Changing a minibinder against a putative acetyltransferase

Our target is a putative acetyltransferase from Paenibacillaceae.

Here is its sequence, which may cover just one domain: MILAYITAFEEKDYDKLVRIWYEAVRRTHYFLKEEDFEFFHQFVKGGALRTSELWVEMNAGDEVIGFMGLEGSKIATLFVDPDHFGKGVGRRFIRHAEILKGSHLQVDVNEQNEGALQFYLRCGFVPIGRSERDDSGKLYPLVHLEMNPSCG

And here is the 94-residue minibinder we start from: MRERLRLLLERLLEKAAELERESESPEIRFAAKTFQKMIERGANAEILMEFFINFLENFLDEEERERHEEIFEEIIELLEEIFDEEEEEEEEER

Here is the predicted structure of the unmutated complex.
């Protein structure tokens, strides 16, 4: 029996990451206007996940069930296949990020995504700031979180 | 040949940054910033062209395309040159 494990992203799996993004965002980001969802979906389909260092979790059946993108110590993306919610995938990615980049991690979370916000708070992240607009300039406020901000 | 590829990638990055600075459209600025990050991460020309063409086809109205036409054409030309350089490099390393 092969247990779930995290490994480096391979290009053959990109479409699977897009599908996971789509399903996860549909379930967790219901506050997005349809045109904004389509805008982000087209960026992701076009390759935008490749802006970061990508890691995937494989289950026992060698299916990709989640992914994380890192930009240095910042978690740029973290998405889990909704069929695998509640199985510790997200926390395993956080531990992986700590091993790779140290314990001082950053993440930005949509303020309206209460589930993700609570997840990061339980993992030890604390709010350090807020922006009214997301990185694309759209009115989706972000909460800026850090884990172990020992220098400040 | 390796030097030529590096110079082309530097020019591509400069043009993407120019697009980001000159556009008043948040969507174009975001796309240009995304493109710059992909270049910095070492995405090959095929991947970069796919992203850029998808952006041009799906997100710009005619006025925006005309406003930035020269920069878009320069980016496409650079991507074509980079693609050719990457293919030549792979053949020489066999």
């Amino acid at each position: 029996m092969i247990l779930a494990y995290i490994t480096a992203f391979e290009e053959k799996d990109y479409d699977k990451l897009v599908r996971i993004w789509y399903e996860a965002v549909r379930r967790t980001h219901y506050f997005l206007k349809e045109e904004d969802f389509e805008f982000f979906h087209q960026f992701v389909k076009g390759g935008a996940l490749r802006t970061s260092e990508l890691w995937v979790e494989m289950n026992a059946g060698d299916e990709v069930i989640g992914f994380m993108g890192l930009e240095g110590s910042k978690i740029a993306t973290l998405f889990v296949d909704p069929d695998h919610f509640g199985k510790g995938v997200g926390r395993r990615f956080i531990r992986h990020a700590e091993i790779l980049k140290g314990s001082h991690l950053q993440v930005d979370v949509n303020e309206q995504n209460e589930g993700a916000l609570q997840f990061y708070l339980r993992c030890g992240f604390v709010p350090i700031g807020r922006s009214e607009r997301d990185d694309s300039g759209k009115l989706y406020p972000l909460v800026h979180l850090e884990m172990n901000p020992s220098c400040g | 040949m390796r030097e030529r590829l590096r110079l082309l990638l530097e020019r591509l990055l400069e043009k993407a940054a120019e697009l980001e600075r000159e556009s008043e459209s948040p969507e174009i600025r975001f796309a240009a910033k995304t493109f710059q990050k992909m270049i910095e991460r070492g995405a090959n020309a095929e991947i970069l062209m796919e992203f850029f063409i998808n952006f041009l086809e799906n997100f710009l109205d005619e006025e925006e395309r005309e406003r930035h036409e020269e920069i878009f054409e320069e980016i496409i030309e650079l991507l074509e040159e980079i693609f050719d350089e990457e293919e030549e490099e792979e053949e020489e390393e066999r």

Every structure and binding outcome I describe comes from computation, and none has been measured.

We begin with F30W+R41Q+F59Y, whose predicted affinity comes out behind the starting design, our first reference. The tryptophan keeps the old contacts and also reaches the target's F40. But the shorter glutamine lets go of the target's S52 and E53, and the tyrosine trades contact with target F43 for a hydrogen bond to the backbone of E38. Either loss could matter, and we keep the starting design.

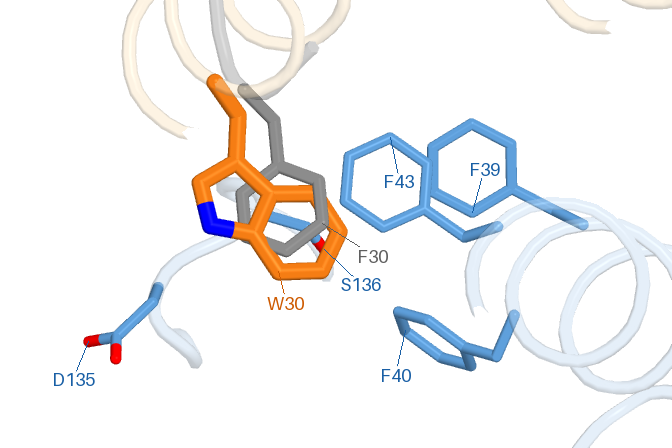
Here is F30W, with the old side chain gray, the new one orange, and target residues F39, F40, F43, D135 and S136 blue. These views use one predicted model apiece and draw its polar contacts as dashes; some don't hold up in repeat predictions, and the text doesn't count them.

In the presence of I47N, modelled binding appears enhanced. This position on the binder's third helix lies against the target's R50 before and after, and the binder's M38 now meets R50 too. A polar amide may be a better neighbor for arginine than isoleucine is. This becomes the reference.

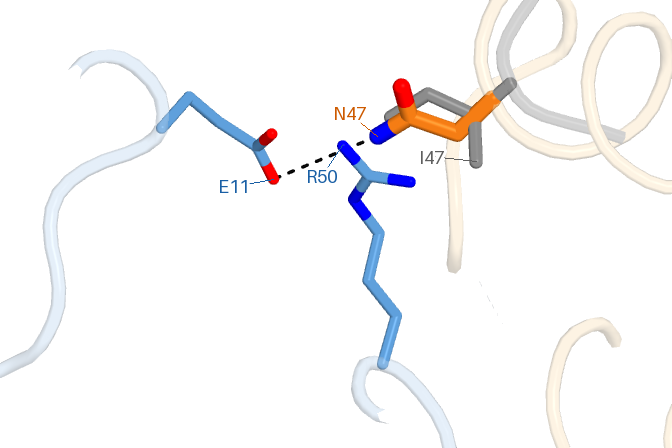
I47N is shown with the target's E11 and R50.

The F30M+F51H+F59Y variant is predicted to bind far worse. It yields no reliable bound structure, so I have no new contacts to describe. All three original phenylalanines touch the target's F43, and I suspect that altering them together disrupts a hydrophobic cluster. The reference stays.

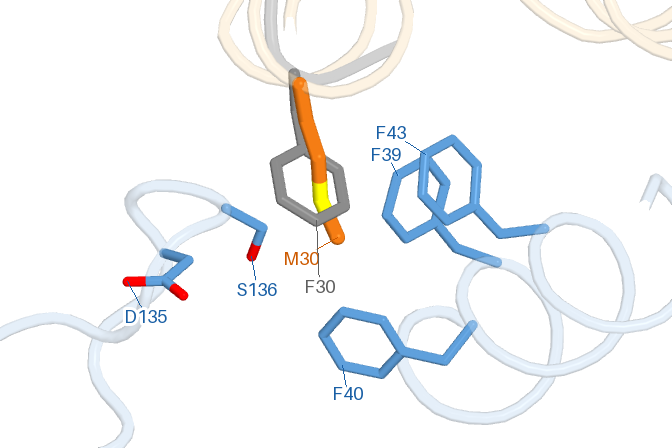
F30M is shown with the target's F39, F40, F43, D135 and S136.

Here's my read on the prediction for E27H+T34I+F52M: probably a gain in affinity. On the binder's second helix, H27 stays against the target's F39 but gives up the salt bridge to K138. Isoleucine at 34 keeps the target's F43 and A48 and adds T51, while position 52 makes no steady contact either way.

Elsewhere, binder K33 gains a hydrogen bond to the backbone of target D135, binder F55 and N58 reach target F43 and Q42 respectively, and binder F51 leaves target A48. Isoleucine plausibly suits its largely nonpolar surroundings better than threonine, though I can't credit any one change. We carry all three forward.

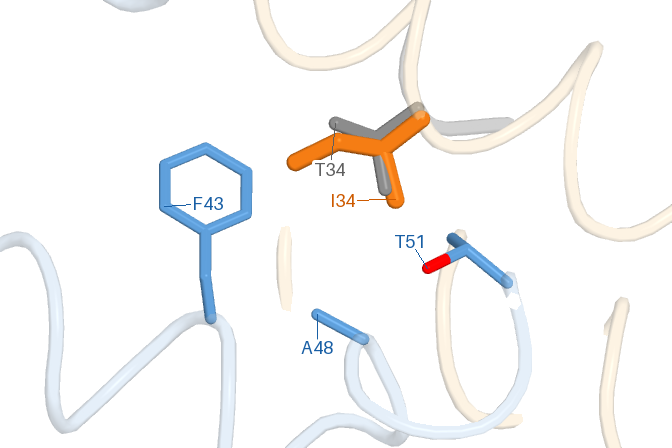
T34I appears with the target's F43, A48 and T51.

Set against that reference, the computed affinity of H27F+M38T+F59N comes out far behind. The new phenylalanine adds contact with the target's F43. However, where methionine lay along the target's G47, R50 and T51, threonine only grazes the latter two. Asparagine at 59, in a binder loop, leaves the target's F39 and F43 and hardly reaches Q42. The binder's K33 hydrogen bond and N58 contact also go. Lost nonpolar packing is a likely cause, and we keep none of this.

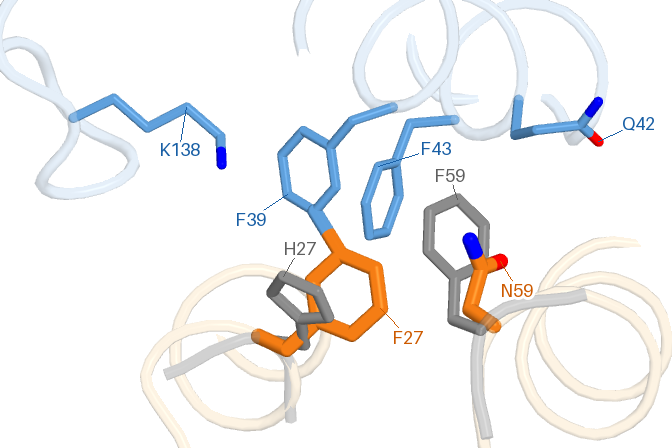
H27F and F59N appear with the target's F39, Q42, F43 and K138.

With H27L+F30Y+N58L, predicted binding appears essentially unaffected. Leucine at 27 adds the target's F43, tyrosine keeps the old ring's partners, and leucine at 58 still meets target Q42. Meanwhile, binder K33 loses its hydrogen bond and binder N54 leaves target G46. Gains and losses may cancel, and the reference stands.

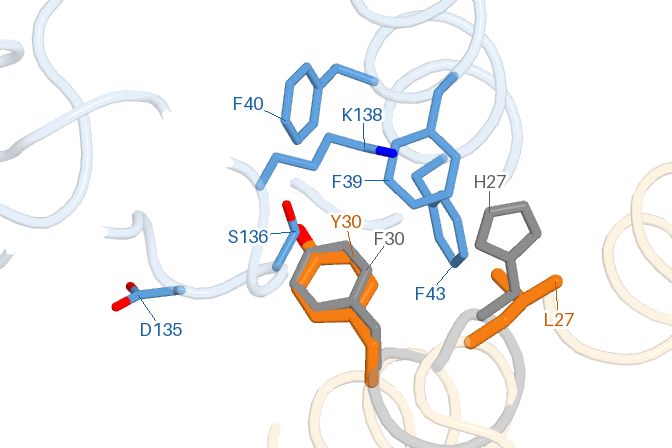
F30Y and H27L are drawn with the target's F39, F40, F43, D135, S136 and K138.

The N58Y variant is expected to bind about as well as the reference. Like asparagine, tyrosine at this third-helix position rests against the target's Q42. The larger ring finds no new partner, and we keep asparagine.

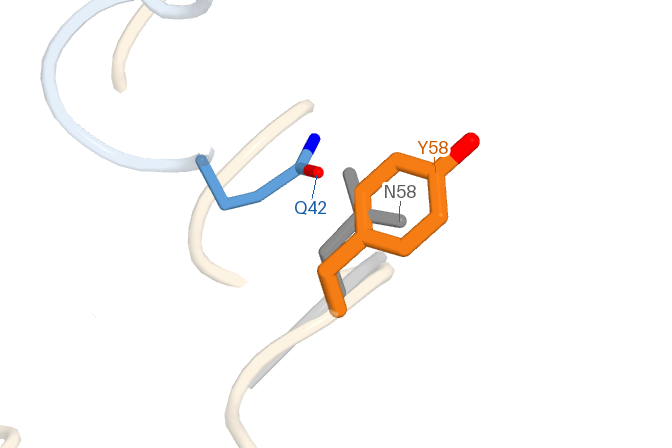
N58Y is drawn with the target's Q42.

My read on H27R+A31G+R41D is a large predicted loss in affinity. The binder cannot be placed with confidence, so I can only reason from the old contacts. H27 and A31 touch the target's F39 and F43 respectively, and binder R41 lies along target T51, S52 and E53. A short, negative aspartate near E53 could be unfavorable, but it is not tested alone. We drop all three.

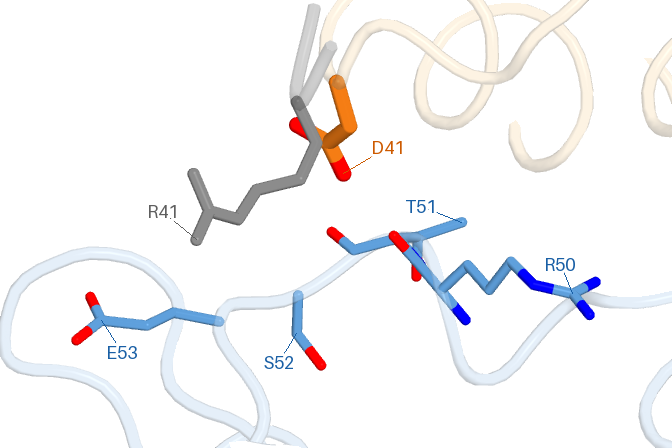
R41D is shown with the target's R50, T51, S52 and E53.

The predicted affinity of F59A, set against the reference, comes out behind. Phenylalanine sits against the target's F39, Q42 and F43, whereas alanine scarcely reaches them. Binder M38 also loses target R50, and a new hydrogen bond from binder H27 to target K138 apparently doesn't compensate. This single change points to the value of the ring, which we keep.

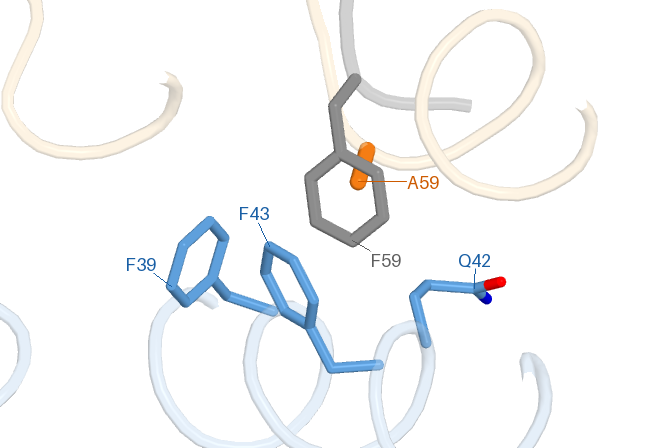
F59A is shown with the target's F39, Q42 and F43.

In the presence of F51N+N54Y, modelled binding appears greatly diminished. On the third helix, position 51 exchanges contact with the target's F43 for a hydrogen bond to the backbone of G46. Tyrosine at 54 touches the target's Q42, K45 and G46 but lacks asparagine's hydrogen bond to the Q42 backbone, and binder N58 loses Q42 as well. The new contacts seem poor substitutes, and the reference holds.

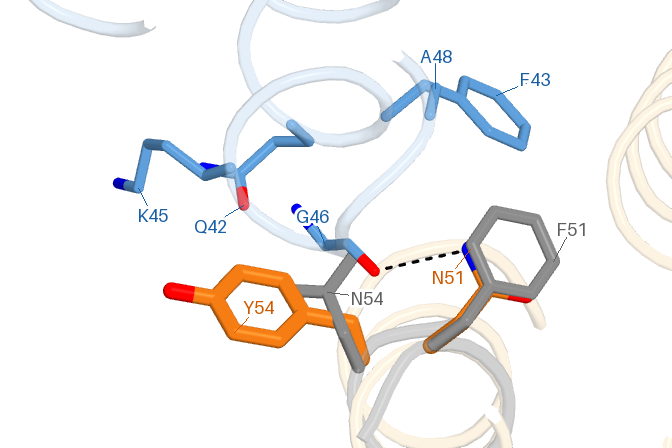
N54Y and F51N appear with the target's Q42, F43, K45, G46 and A48.

The P26S+A31G variant is predicted to bind the target better. Both changes are on the second helix. Serine brushes the target's S136, where proline had no lasting contact, and glycine keeps only a trace of alanine's contact with target F43. Binder K33 also loses its hydrogen bond to target D135. These contacts don't explain the gain, but both changes enter the reference.

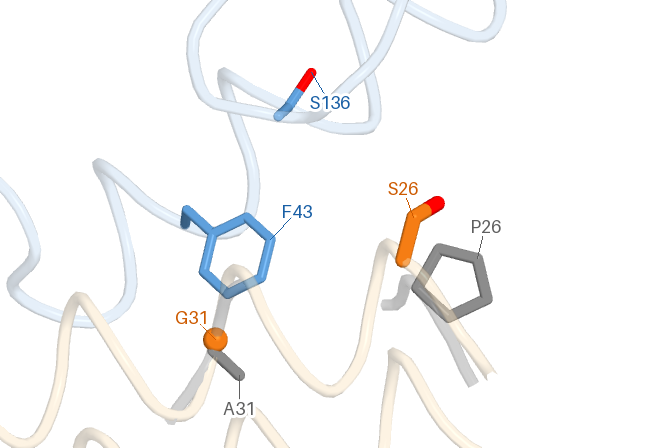
A31G and P26S appear with the target's F43 and S136.

Here's my read on N58Y+D84A: probably no real difference in computed affinity. Tyrosine again just preserves the contact with the target's Q42, and position 84, on the binder's fourth helix, has no steady partner on the target before or after. Neither change is kept.

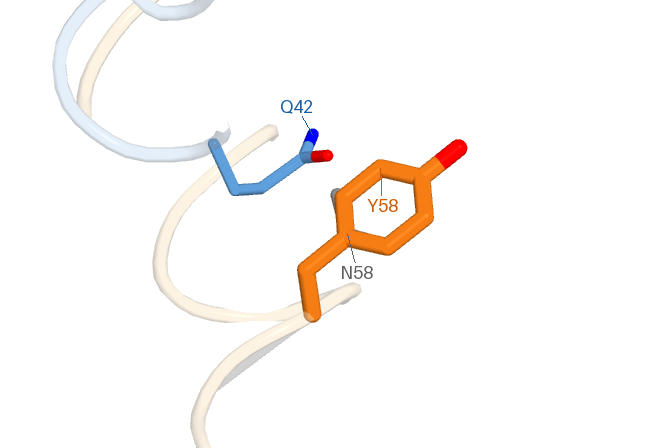
N58Y is shown beside the target's Q42.

Set against the present reference, F59A again comes out behind in predicted affinity. Alanine touches the target's F43 but loses F39 and Q42. Binder N47 loses a hydrogen bond it has by now formed with target E11, and binder N54 loses one to the target's Q42 side chain. Binder H27 gains a hydrogen bond to target K138, and binder F51 reaches target G46, but these seem not to replace the ring. F59 stays.

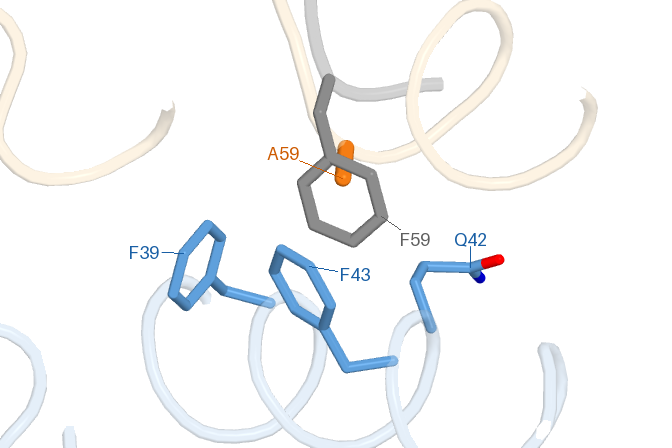
F59A is drawn among the target's F39, Q42 and F43.

With E62K, modelled binding appears unaffected. The charge reverses, but neither side chain at this fourth-helix position consistently touches the target, which may be why it matters little. The reference is unchanged.

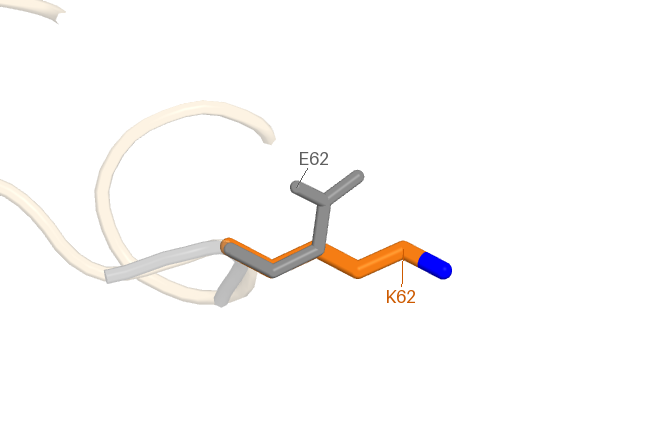
E62K is shown with no target residue near enough to draw.

The F30Q+M38E+N47D variant is predicted to bind far worse, and no dependable complex emerges. In the reference, F30 nestles among the target's F39, F40, F43, D135 and S136, M38 covers target G47, R50 and T51, and N47 hydrogen-bonds to target E11. My inference is that the changes remove hydrophobic surface and put a negative charge beside E11. We discard them.

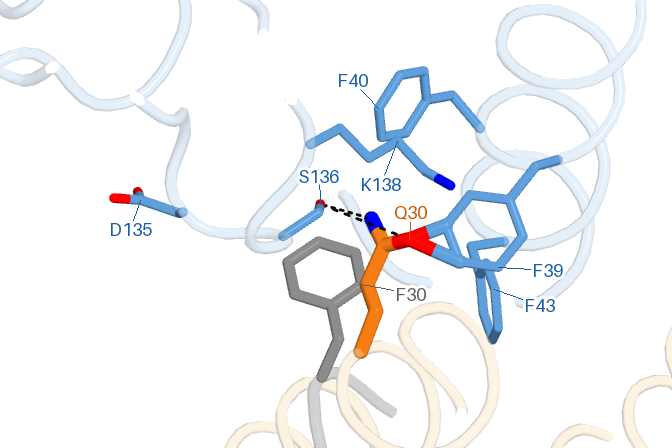
F30Q is shown with the target's F39, F40, F43, D135, S136 and K138.

So the best design overall carries P26S+E27H+A31G+T34I+I47N+F52M. It is predicted to bind far better than the starting design, and its interface is modelled with confidence.

Here is its sequence: MRERLRLLLERLLEKAAELERESESSHIRFGAKIFQKMIERGANAENLMEFMINFLENFLDEEERERHEEIFEEIIELLEEIFDEEEEEEEEER

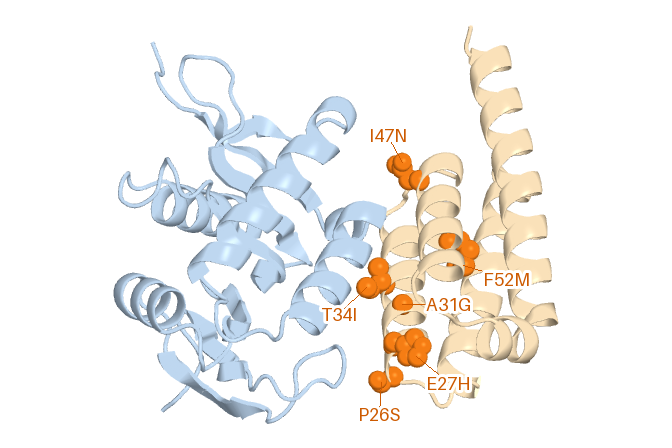
The whole final complex has the target in pale blue, the binder in pale orange, and side chains that differ from the start as orange spheres.

What, then, does this target want? The predictions favor hydrophobic cover for its F39, F40 and F43, supplied by the binder's F30, I34, F51, F55 and F59. The clearest evidence is for F59, while at 30 tyrosine seems tolerated alongside other changes. Around that cluster, the favored design has long side chains, M38 and R41, along the target's stretch from G47 to E53, and a salt bridge from binder K37 to target E71. It also has asparagines at 47 and 54, hydrogen-bonding to the target's E11 and Q42 respectively. The binder's S26 and G31 are favored as a pair, for no evident reason.

The predictions argue against shrinking the binder's F59 and, on the evidence of combined changes, against polar replacements for the rings at 30 and 51 or acidic residues at 38, 41 and 47. The changes tried at 58, 62 and 84 offer little, and a new hydrogen bond does not appear to repay the loss of a ring against the target's phenylalanines.